Shaping a nanobody against an acidic loop of a bacterial HD domain-containing protein

An aspartate in a loop between helices is the most distinctive residue of this site on a bacterial HD domain-containing protein. A lysine and a tyrosine precede it, and a leucine and another aspartate follow. All structures and binding effects described here are computed, and none has been measured.

Target sequence: MERVQRILNHPQFKKYMELNSQAEKDREFCRHDIQHSLDVARVAYIIALENKYDLDKEIIYITALLHDIAKWKQYSQKVDHAAEGSVLASEILVDLNLNKGDTEMILDAIAKHRKKEGHSTSLSKVLYAGDKSCRQCVSCTMIEECNWFINGSTPVLNY

Starting nanobody sequence: QVQLQESGGGLVQAGGSLRLSCAASGGTISDYAMGWFRQAPGKEREFVAASSRSGGTTYYADSVRGRFTISRDNAKNTVYLEMNSLKPEDTAVYYCAAVRPYGAPLDDPESFNFWGQGTQVTVSS

The two are predicted to dock like this:
Amino acid sequence: MERVQRILNHPQFKKYMELNSQAEKDREFCRHDIQHSLDVARVAYIIALENKYDLDKEIIYITALLHDIAKWKQYSQKVDHAAEGSVLASEILVDLNLNKGDTEMILDAIAKHRKKEGHSTSLSKVLYAGDKSCRQCVSCTMIEECNWFINGSTPVLNY
Amino acid sequence: QVQLQESGGGLVQAGGSLRLSCAASGGTISDYAMGWFRQAPGKEREFVAASSRSGGTTYYADSVRGRFTISRDNAKNTVYLEMNSLKPEDTAVYYCAAVRPYGAPLDDPESFNFWGQGTQVTVSS
């Protein structure tokens, strides 16, 4: 996965991920770091394989790595990090020599990754599902204060 | 519109090998995800193998995993199914199929828009 490595070494990617880290340094809930993005990539890829989708591993990993790069802006400027993330991701994608169709599909999936519905592509579906299913809630110390479990539900391991 | 023509079918003894070819015309296989399906008499058409349009991901039915290999030759605009350790249960008409929209579920025959006419494979005991 050569393009994945180019993202990991990309100066703008490193900058945005460092800005996320600084914005979340005191966060007690789930953080939006590189480990989260890699967990999303792995779960999204498992889901794609289970459904036998025509999706390339590299495309899934590119999408997952870029999906949260604007989180720092959401804290500082109260913007939706999914929509803003698509804008910032476009700056990085131009350096990857992707065709226009792949670029548009990646940007669409990033822009929609916080929405439960409206996913028109399998990439958008697996990114959303991976993002929701990759968290290690079964061992989380913040379950009692988490919005996902306020009504007494318990975490279930699906991936 | 892409057109698909299978070849390479025939009669083979159990344990033998066969290679099917699917030649494409009127379109370039690198624009399509490609699949192989088969239909035995009295049964529904079933998934065998598929290749993503890049060739980076391949899928196999459990009954053929480890025995069959799908591959592409973009220069010849052809997709192959290499079948080893053939069993009488592999006897069927084999169909090549193609789909253009990215991200389709490739084990579902309803995903595919373009089909070949099929080639018969018969595996004798």

Numbering runs sequentially along each chain and follows no antibody scheme. In the starting model, the nanobody's CDR3 makes backbone hydrogen bonds with the target's Lys52 and the central aspartate, Asp54. CDR2 reaches target Asp54, Asp56 and Tyr53, while Ala33 of CDR1 rests on Asp54 and framework Phe47 on Lys52. Each step alters the incumbent, the best design so far, and is compared with it. Substituted residues always belong to the nanobody.

The first step changes Pro101 to Lys, at a CDR3 position that only grazes target Asp54. For this variant, the predicted strength of binding grows, and it becomes the incumbent. Lysine also only grazes Asp54, and the nanobody's Asp107 loses its salt bridge to target Lys52, so direct contacts do not explain the gain. Added positive charge near an acidic loop may contribute.

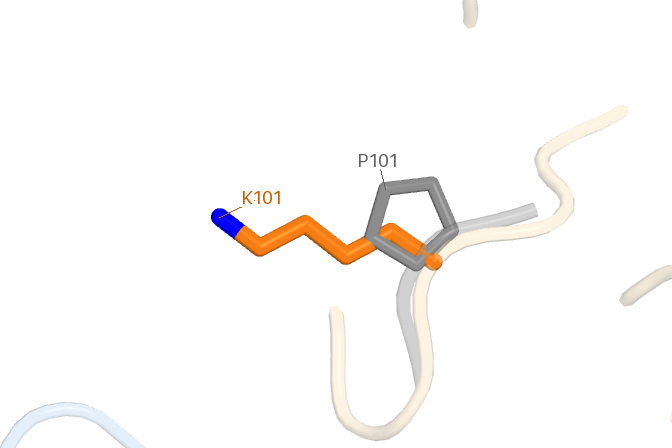
Pro101 to Lys, with no target residue near enough to draw; close-ups show the old side chain in gray, the new in orange and target residues in blue. Dashes in these pictures mark polar contacts in a single prediction; a bond that most other predictions lack is treated as absent in the text.

The second step changes Ala104 to Gly in CDR3, where the alanine forms a backbone-to-backbone hydrogen bond with target Asp54. As a result, much predicted affinity is lost, and the incumbent stays. The variant has no reliable modelled placement. Glycine can make the same bond, but its flexibility may leave the loop less ready to do so.

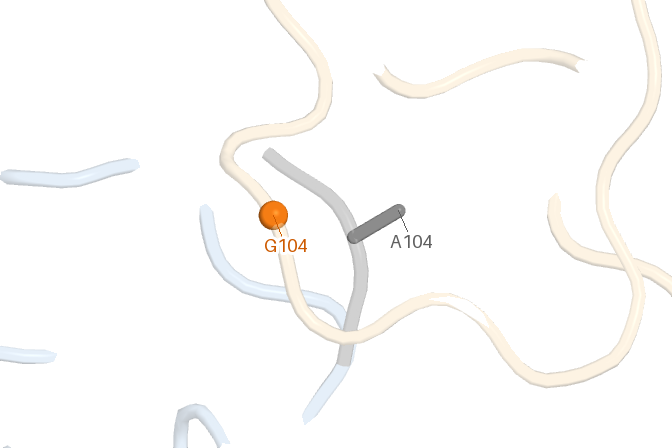
Ala104 to Gly, with no target residue close enough to appear.

The third step combines Tyr59 to Gln with Gly103 to Phe. Tyr59, in CDR2, lies against target Leu49, Lys52 and Tyr53 and hydrogen-bonds to the Tyr53 backbone; the backbone of Gly103, in CDR3, bonds to target Asp54 and Ser122. The computed verdict is strongly unfavorable, and no dependable complex emerges. Losing a broad aromatic surface or crowding the glycine's position could each be responsible.

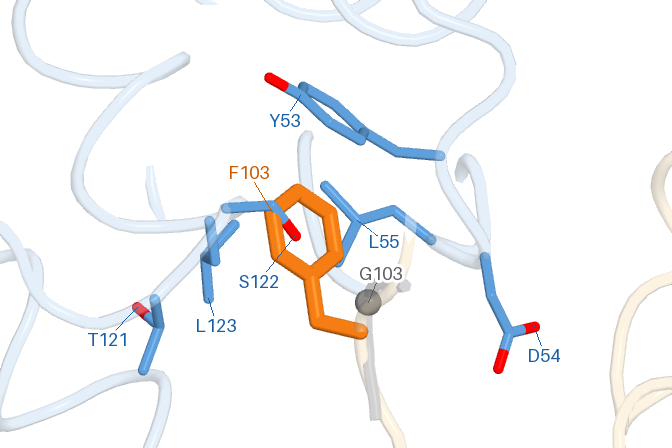
Gly103 to Phe, overlaid on the earlier design's pose beside target Tyr53, Asp54, Leu55 and Ser122.

The fourth step makes Gly103 to Phe, Pro105 to Thr and Leu106 to Phe, all in CDR3. Alongside the glycine's backbone bonds, Pro105 rests on target Tyr53, while Leu106 leans on Asp54 and bonds backbone to backbone with Lys52. Next to the incumbent, this variant is predicted to bind far worse. Its position on the target is uncertain, and no single substitution can be blamed.

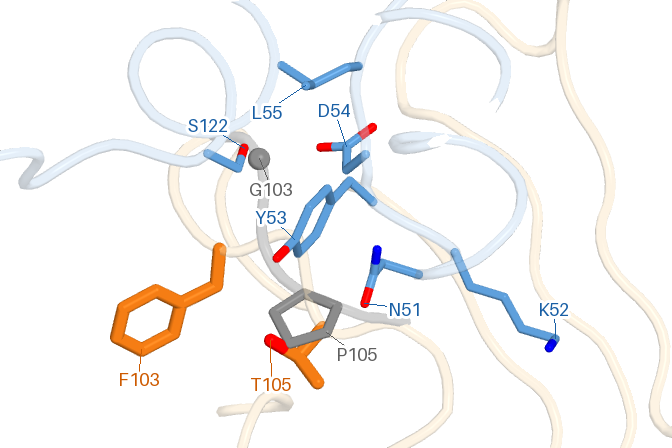
Gly103 to Phe and Pro105 to Thr, superimposed on the earlier pose near target Lys52, Tyr53, Asp54 and Ser122.

The fifth step changes Gly103 to Ala alone, adding a methyl group where the backbone meets target Asp54 and Ser122. The change hurts predicted binding severely and leaves no trustworthy pose. The position probably lacks room for a side chain, or needs backbone angles that glycine adopts most easily. Either would also fit the phenylalanine variants.

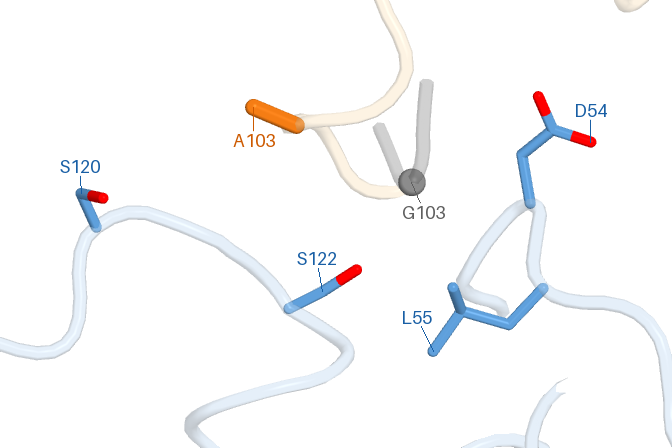
Gly103 to Ala, placed on the earlier pose with target Asp54, Leu55, Ser120 and Ser122.

The sixth step brings together Arg53 to Gly, Tyr102 to Thr and Ala104 to Ser. Arg53, in CDR2, meets target Asp54 with a salt bridge and a backbone hydrogen bond, and Ala104 bonds to that residue's backbone. Tyr102, in CDR3, lies against target Met105. The expected strength of binding shrinks sharply, and the variant cannot be placed with confidence. Both loops may be loosened, though the individual effects remain unresolved.

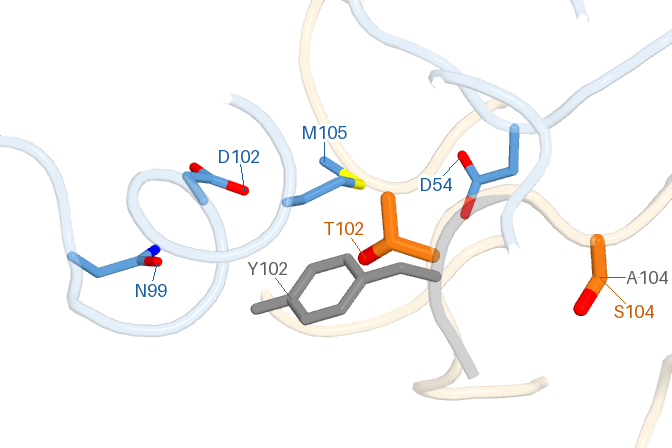
Tyr102 to Thr and Ala104 to Ser, with target Asp54, Asn99, Asp102 and Met105.

The seventh step changes only Tyr102 to Ser, removing the ring that touches target Met105. Predicted affinity is lost, and the incumbent is retained. Serine merely brushes target Asp54 and Met105, which suggests that it is too short to make useful contact from this position.

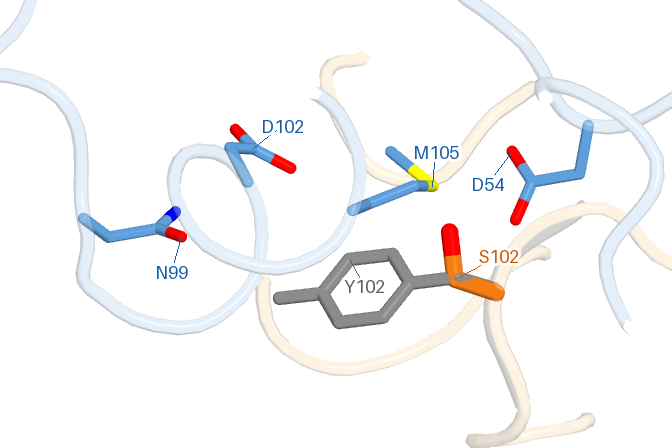
Tyr102 to Ser, near target Asp54, Asn99, Asp102 and Met105.

The eighth step makes Arg53 to His, Pro105 to His and Leu106 to Lys. The original residues supply a salt bridge to target Asp54, contact with Tyr53 and a backbone bond to Lys52, respectively. Here the modelled verdict is heavily unfavorable, with no credible binding arrangement. A lysine beside target Lys52 could be repelled, and removing proline could relax the loop, but neither effect is isolated.

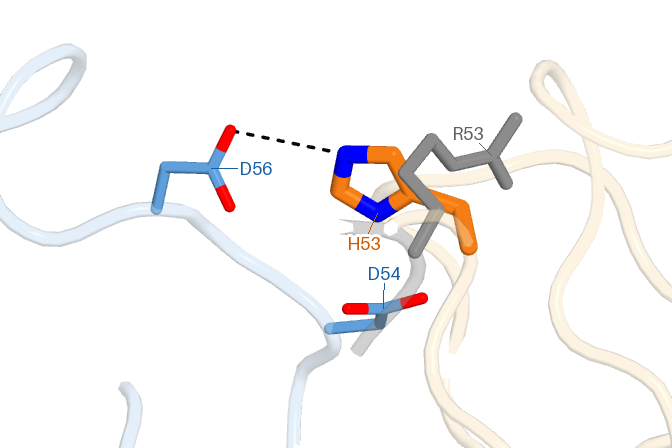
Arg53 to His, with target Asp54 and Asp56.

The ninth step pairs Lys101 to Gln with Leu106 to Trp. The lysine is at the fringe of target Asp54, whereas the leucine sits against it and bonds to the Lys52 backbone. Compared with the incumbent, the variant is expected to bind far worse, and its pose is unreliable. Tryptophan may be too bulky for this close approach, although the lost positive charge could also matter.

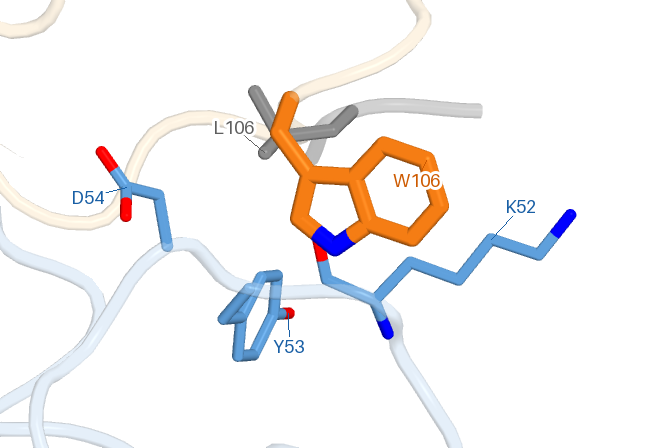
Leu106 to Trp, beside target Lys52, Tyr53 and Asp54.

The tenth step changes Ala104 to Lys and Leu106 to Asn, at residues whose backbones pair with target Asp54 and Lys52, respectively. The change greatly hurts computed binding, and no convincing complex forms in the model. Both new residues could in principle keep those bonds, so their polar side chains may be disturbing the loop's shape or packing.

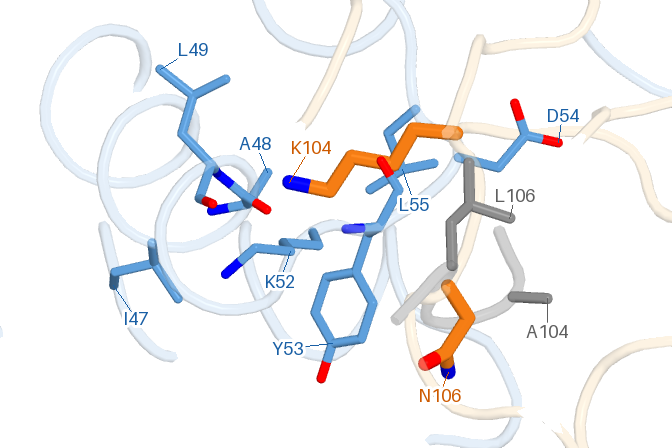
Ala104 to Lys and Leu106 to Asn, laid onto the earlier pose near target Leu49, Lys52, Tyr53 and Asp54.

The eleventh step combines Arg53 to Lys, Tyr59 to Arg and Asp107 to Ser. Arg53 pairs with target Asp54, Tyr59 covers Leu49, Lys52 and Tyr53, and Asp107 of CDR3 touches Lys52. Predicted binding strength falls steeply, and the placement is again uncertain. Adding a positive charge and removing a negative one around target Lys52 is a plausible cause, as is losing the tyrosine ring.

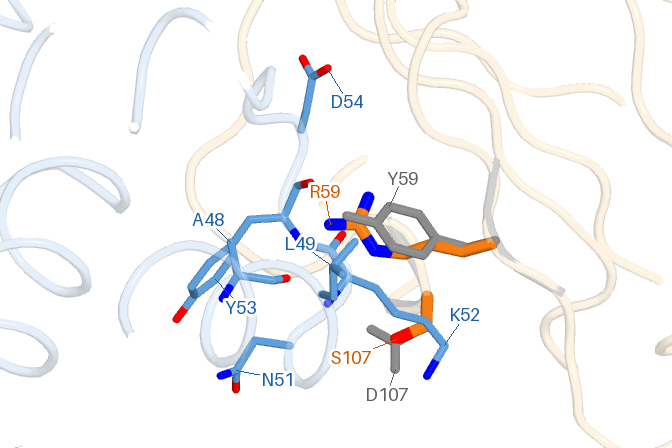
Tyr59 to Arg and Asp107 to Ser, overlaid on the earlier pose with target Leu49, Asn51, Lys52 and Tyr53.

The twelfth step makes Arg53 to Ala and Ala104 to Met. Both original residues hydrogen-bond to target Asp54 through their backbones, and the arginine adds a salt bridge. As a result of this pair, predicted affinity is gained, and the variant becomes the incumbent. Both backbone bonds survive, while the salt bridge disappears and so seems dispensable in this setting. Methionine adds no target contact, leaving the source of the gain unclear.

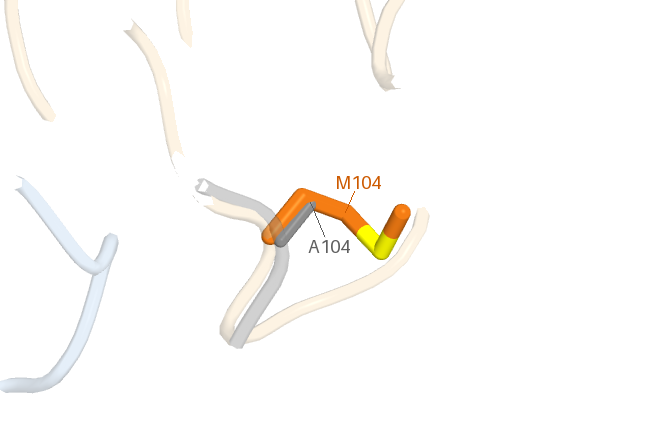
Ala104 to Met, with no target residue within drawing range.

The thirteenth step makes Ser52 to Thr in CDR2, with Tyr102 to Arg and Asn113 to Ser in CDR3. In the current incumbent, Ser52 just brushes target Asp54, and Asn113 has no stable target contact. Tyr102 now lies against target Asp54, Leu55, Asp56 and Met105 and hydrogen-bonds to Asp56. The predicted verdict is favorable, and all three substitutions are carried forward. Thr52 rests against Asp54, Arg102 touches Asp54 and forms salt bridges with it and Asp56, and Ser113 makes no lasting contact. Arginine's charge suits the paired aspartates, but this step alone cannot assign it the credit.

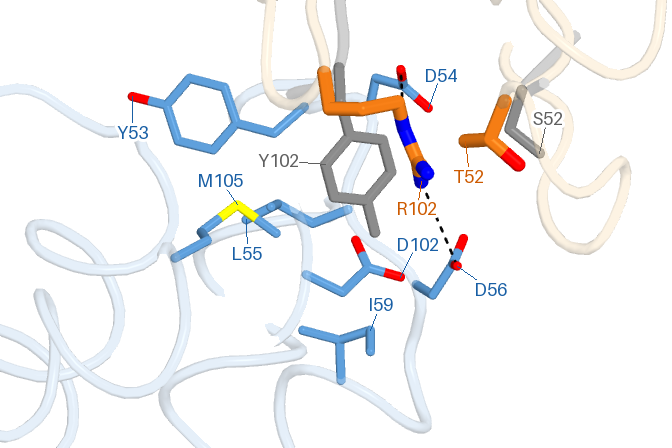
Tyr102 to Arg and Ser52 to Thr, among target Tyr53, Asp54, Leu55, Asp56 and Met105.

The fourteenth step changes Arg102 to Ile, replacing the side chain that bridges target Asp54 and Asp56. Next to the incumbent, this variant is modelled to bind far worse. Isoleucine settles against target Met105 and makes neither salt bridge. Together with the serine and tyrosine results, this suggests that the position benefits from reach and a polar tip able to engage the aspartates, with hydrophobic contact alone being insufficient.

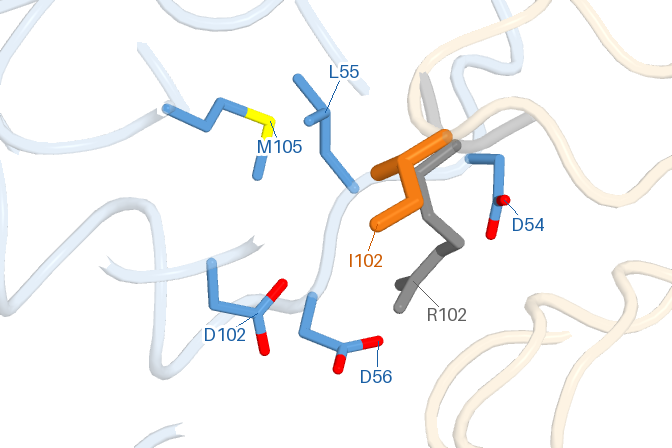
Arg102 to Ile, with target Asp54, Leu55, Asp56, Asp102 and Met105.

The fifteenth step makes Ala53 to Arg and Met104 to Thr, at positions that both bond to target Asp54 through the backbone. The change hurts predicted binding, and the incumbent stands. Arg53 regains its salt bridge, but Thr104 only skims target Lys52 and Tyr53, and both it and Gly103 lose their bonds to the Asp54 backbone. The nanobody's Arg102 gives up Asp56 and its packing against Asp54, gaining a bond to the Asp54 backbone, a salt bridge to target Asp102 and contact with Met105. Branched threonine may distort CDR3, or the two arginines may compete; either way, the new contacts apparently fail to compensate.

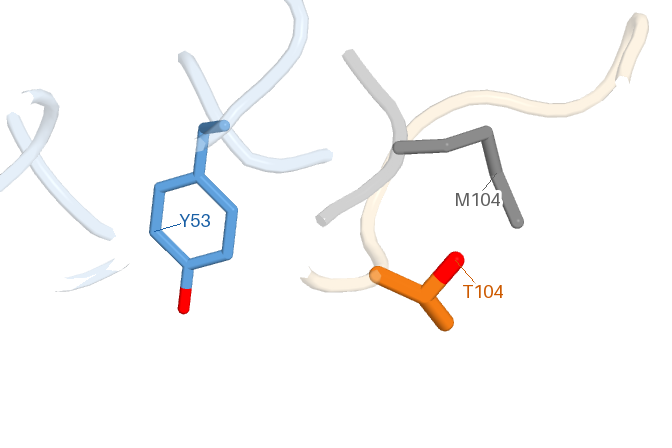
Met104 to Thr, beside target Tyr53.

The sixteenth step changes Pro105 to Ile, at the CDR3 residue resting on target Tyr53. For this variant, the computed strength of binding shrinks greatly, so it is set aside. Isoleucine still touches Tyr53, and the nanobody's Asp107 even recovers its salt bridge to target Lys52. The contacts therefore do not explain the loss. Proline may hold the neighboring backbone in shape, which would also fit the threonine and histidine variants.

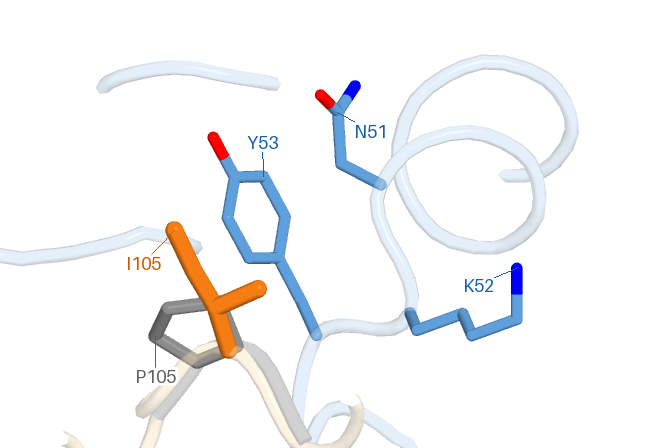
Pro105 to Ile, with target Asn51, Lys52 and Tyr53.

The seventeenth step combines Ser54 to Asn, Gly103 to His and Leu106 to Tyr. Ser54, in CDR2, hydrogen-bonds to target Asp56; Gly103 bonds to Asp54 and Ser122; and Leu106 engages Lys52 and Asp54. A large share of predicted affinity is lost, and no reliable pose remains. Given the alanine result at position 103, histidine there may be enough to account for this, so little can be inferred about the other substitutions.

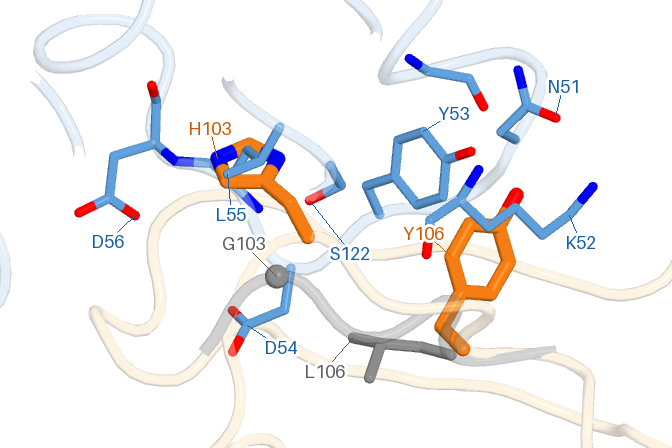
Ser54 aside, the substitutions Gly103 to His and Leu106 to Tyr are laid onto the earlier pose near target Lys52, Tyr53, Asp54 and Ser122.

The best design overall is the incumbent from the thirteenth step. It carries Ser52 to Thr, Arg53 to Ala, Pro101 to Lys, Tyr102 to Arg, Ala104 to Met and Asn113 to Ser. It is predicted to bind far better than the starting nanobody, and its interface is modelled with confidence.

Final nanobody sequence: QVQLQESGGGLVQAGGSLRLSCAASGGTISDYAMGWFRQAPGKEREFVAASTASGGTTYYADSVRGRFTISRDNAKNTVYLEMNSLKPEDTAVYYCAAVRKRGMPLDDPESFSFWGQGTQVTVSS

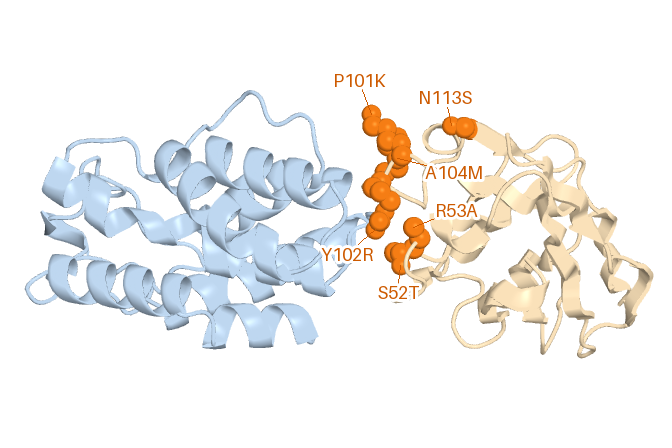
The whole final complex, with the target in pale blue, the nanobody in pale orange and side chains that differ from the start as orange spheres.

The predictions favor a binder whose CDR3 backbone pairs with the target loop at Lys52 and Asp54. Nanobody positions 103 to 106 carry this pairing, with glycine favored at 103 and proline at 105. Position 104 accommodates alanine or methionine, and position 106 is best left as leucine, although its replacements appear only in combinations.

Around this core, the models favor arginine at 102 to span target Asp54 and Asp56, and lysine over proline at 101. The best design also has compact residues at 52 and 53 beside Asp54, serine at 54 for Asp56, and tyrosine at 59 over Leu49, Lys52 and Tyr53, though none of these is tested singly. The predictions argue against any side chain at 103, glycine at 104, and a short or purely hydrophobic residue at 102. Above all, they disfavor disturbing the shape of CDR3, even when an extra salt bridge appears in return.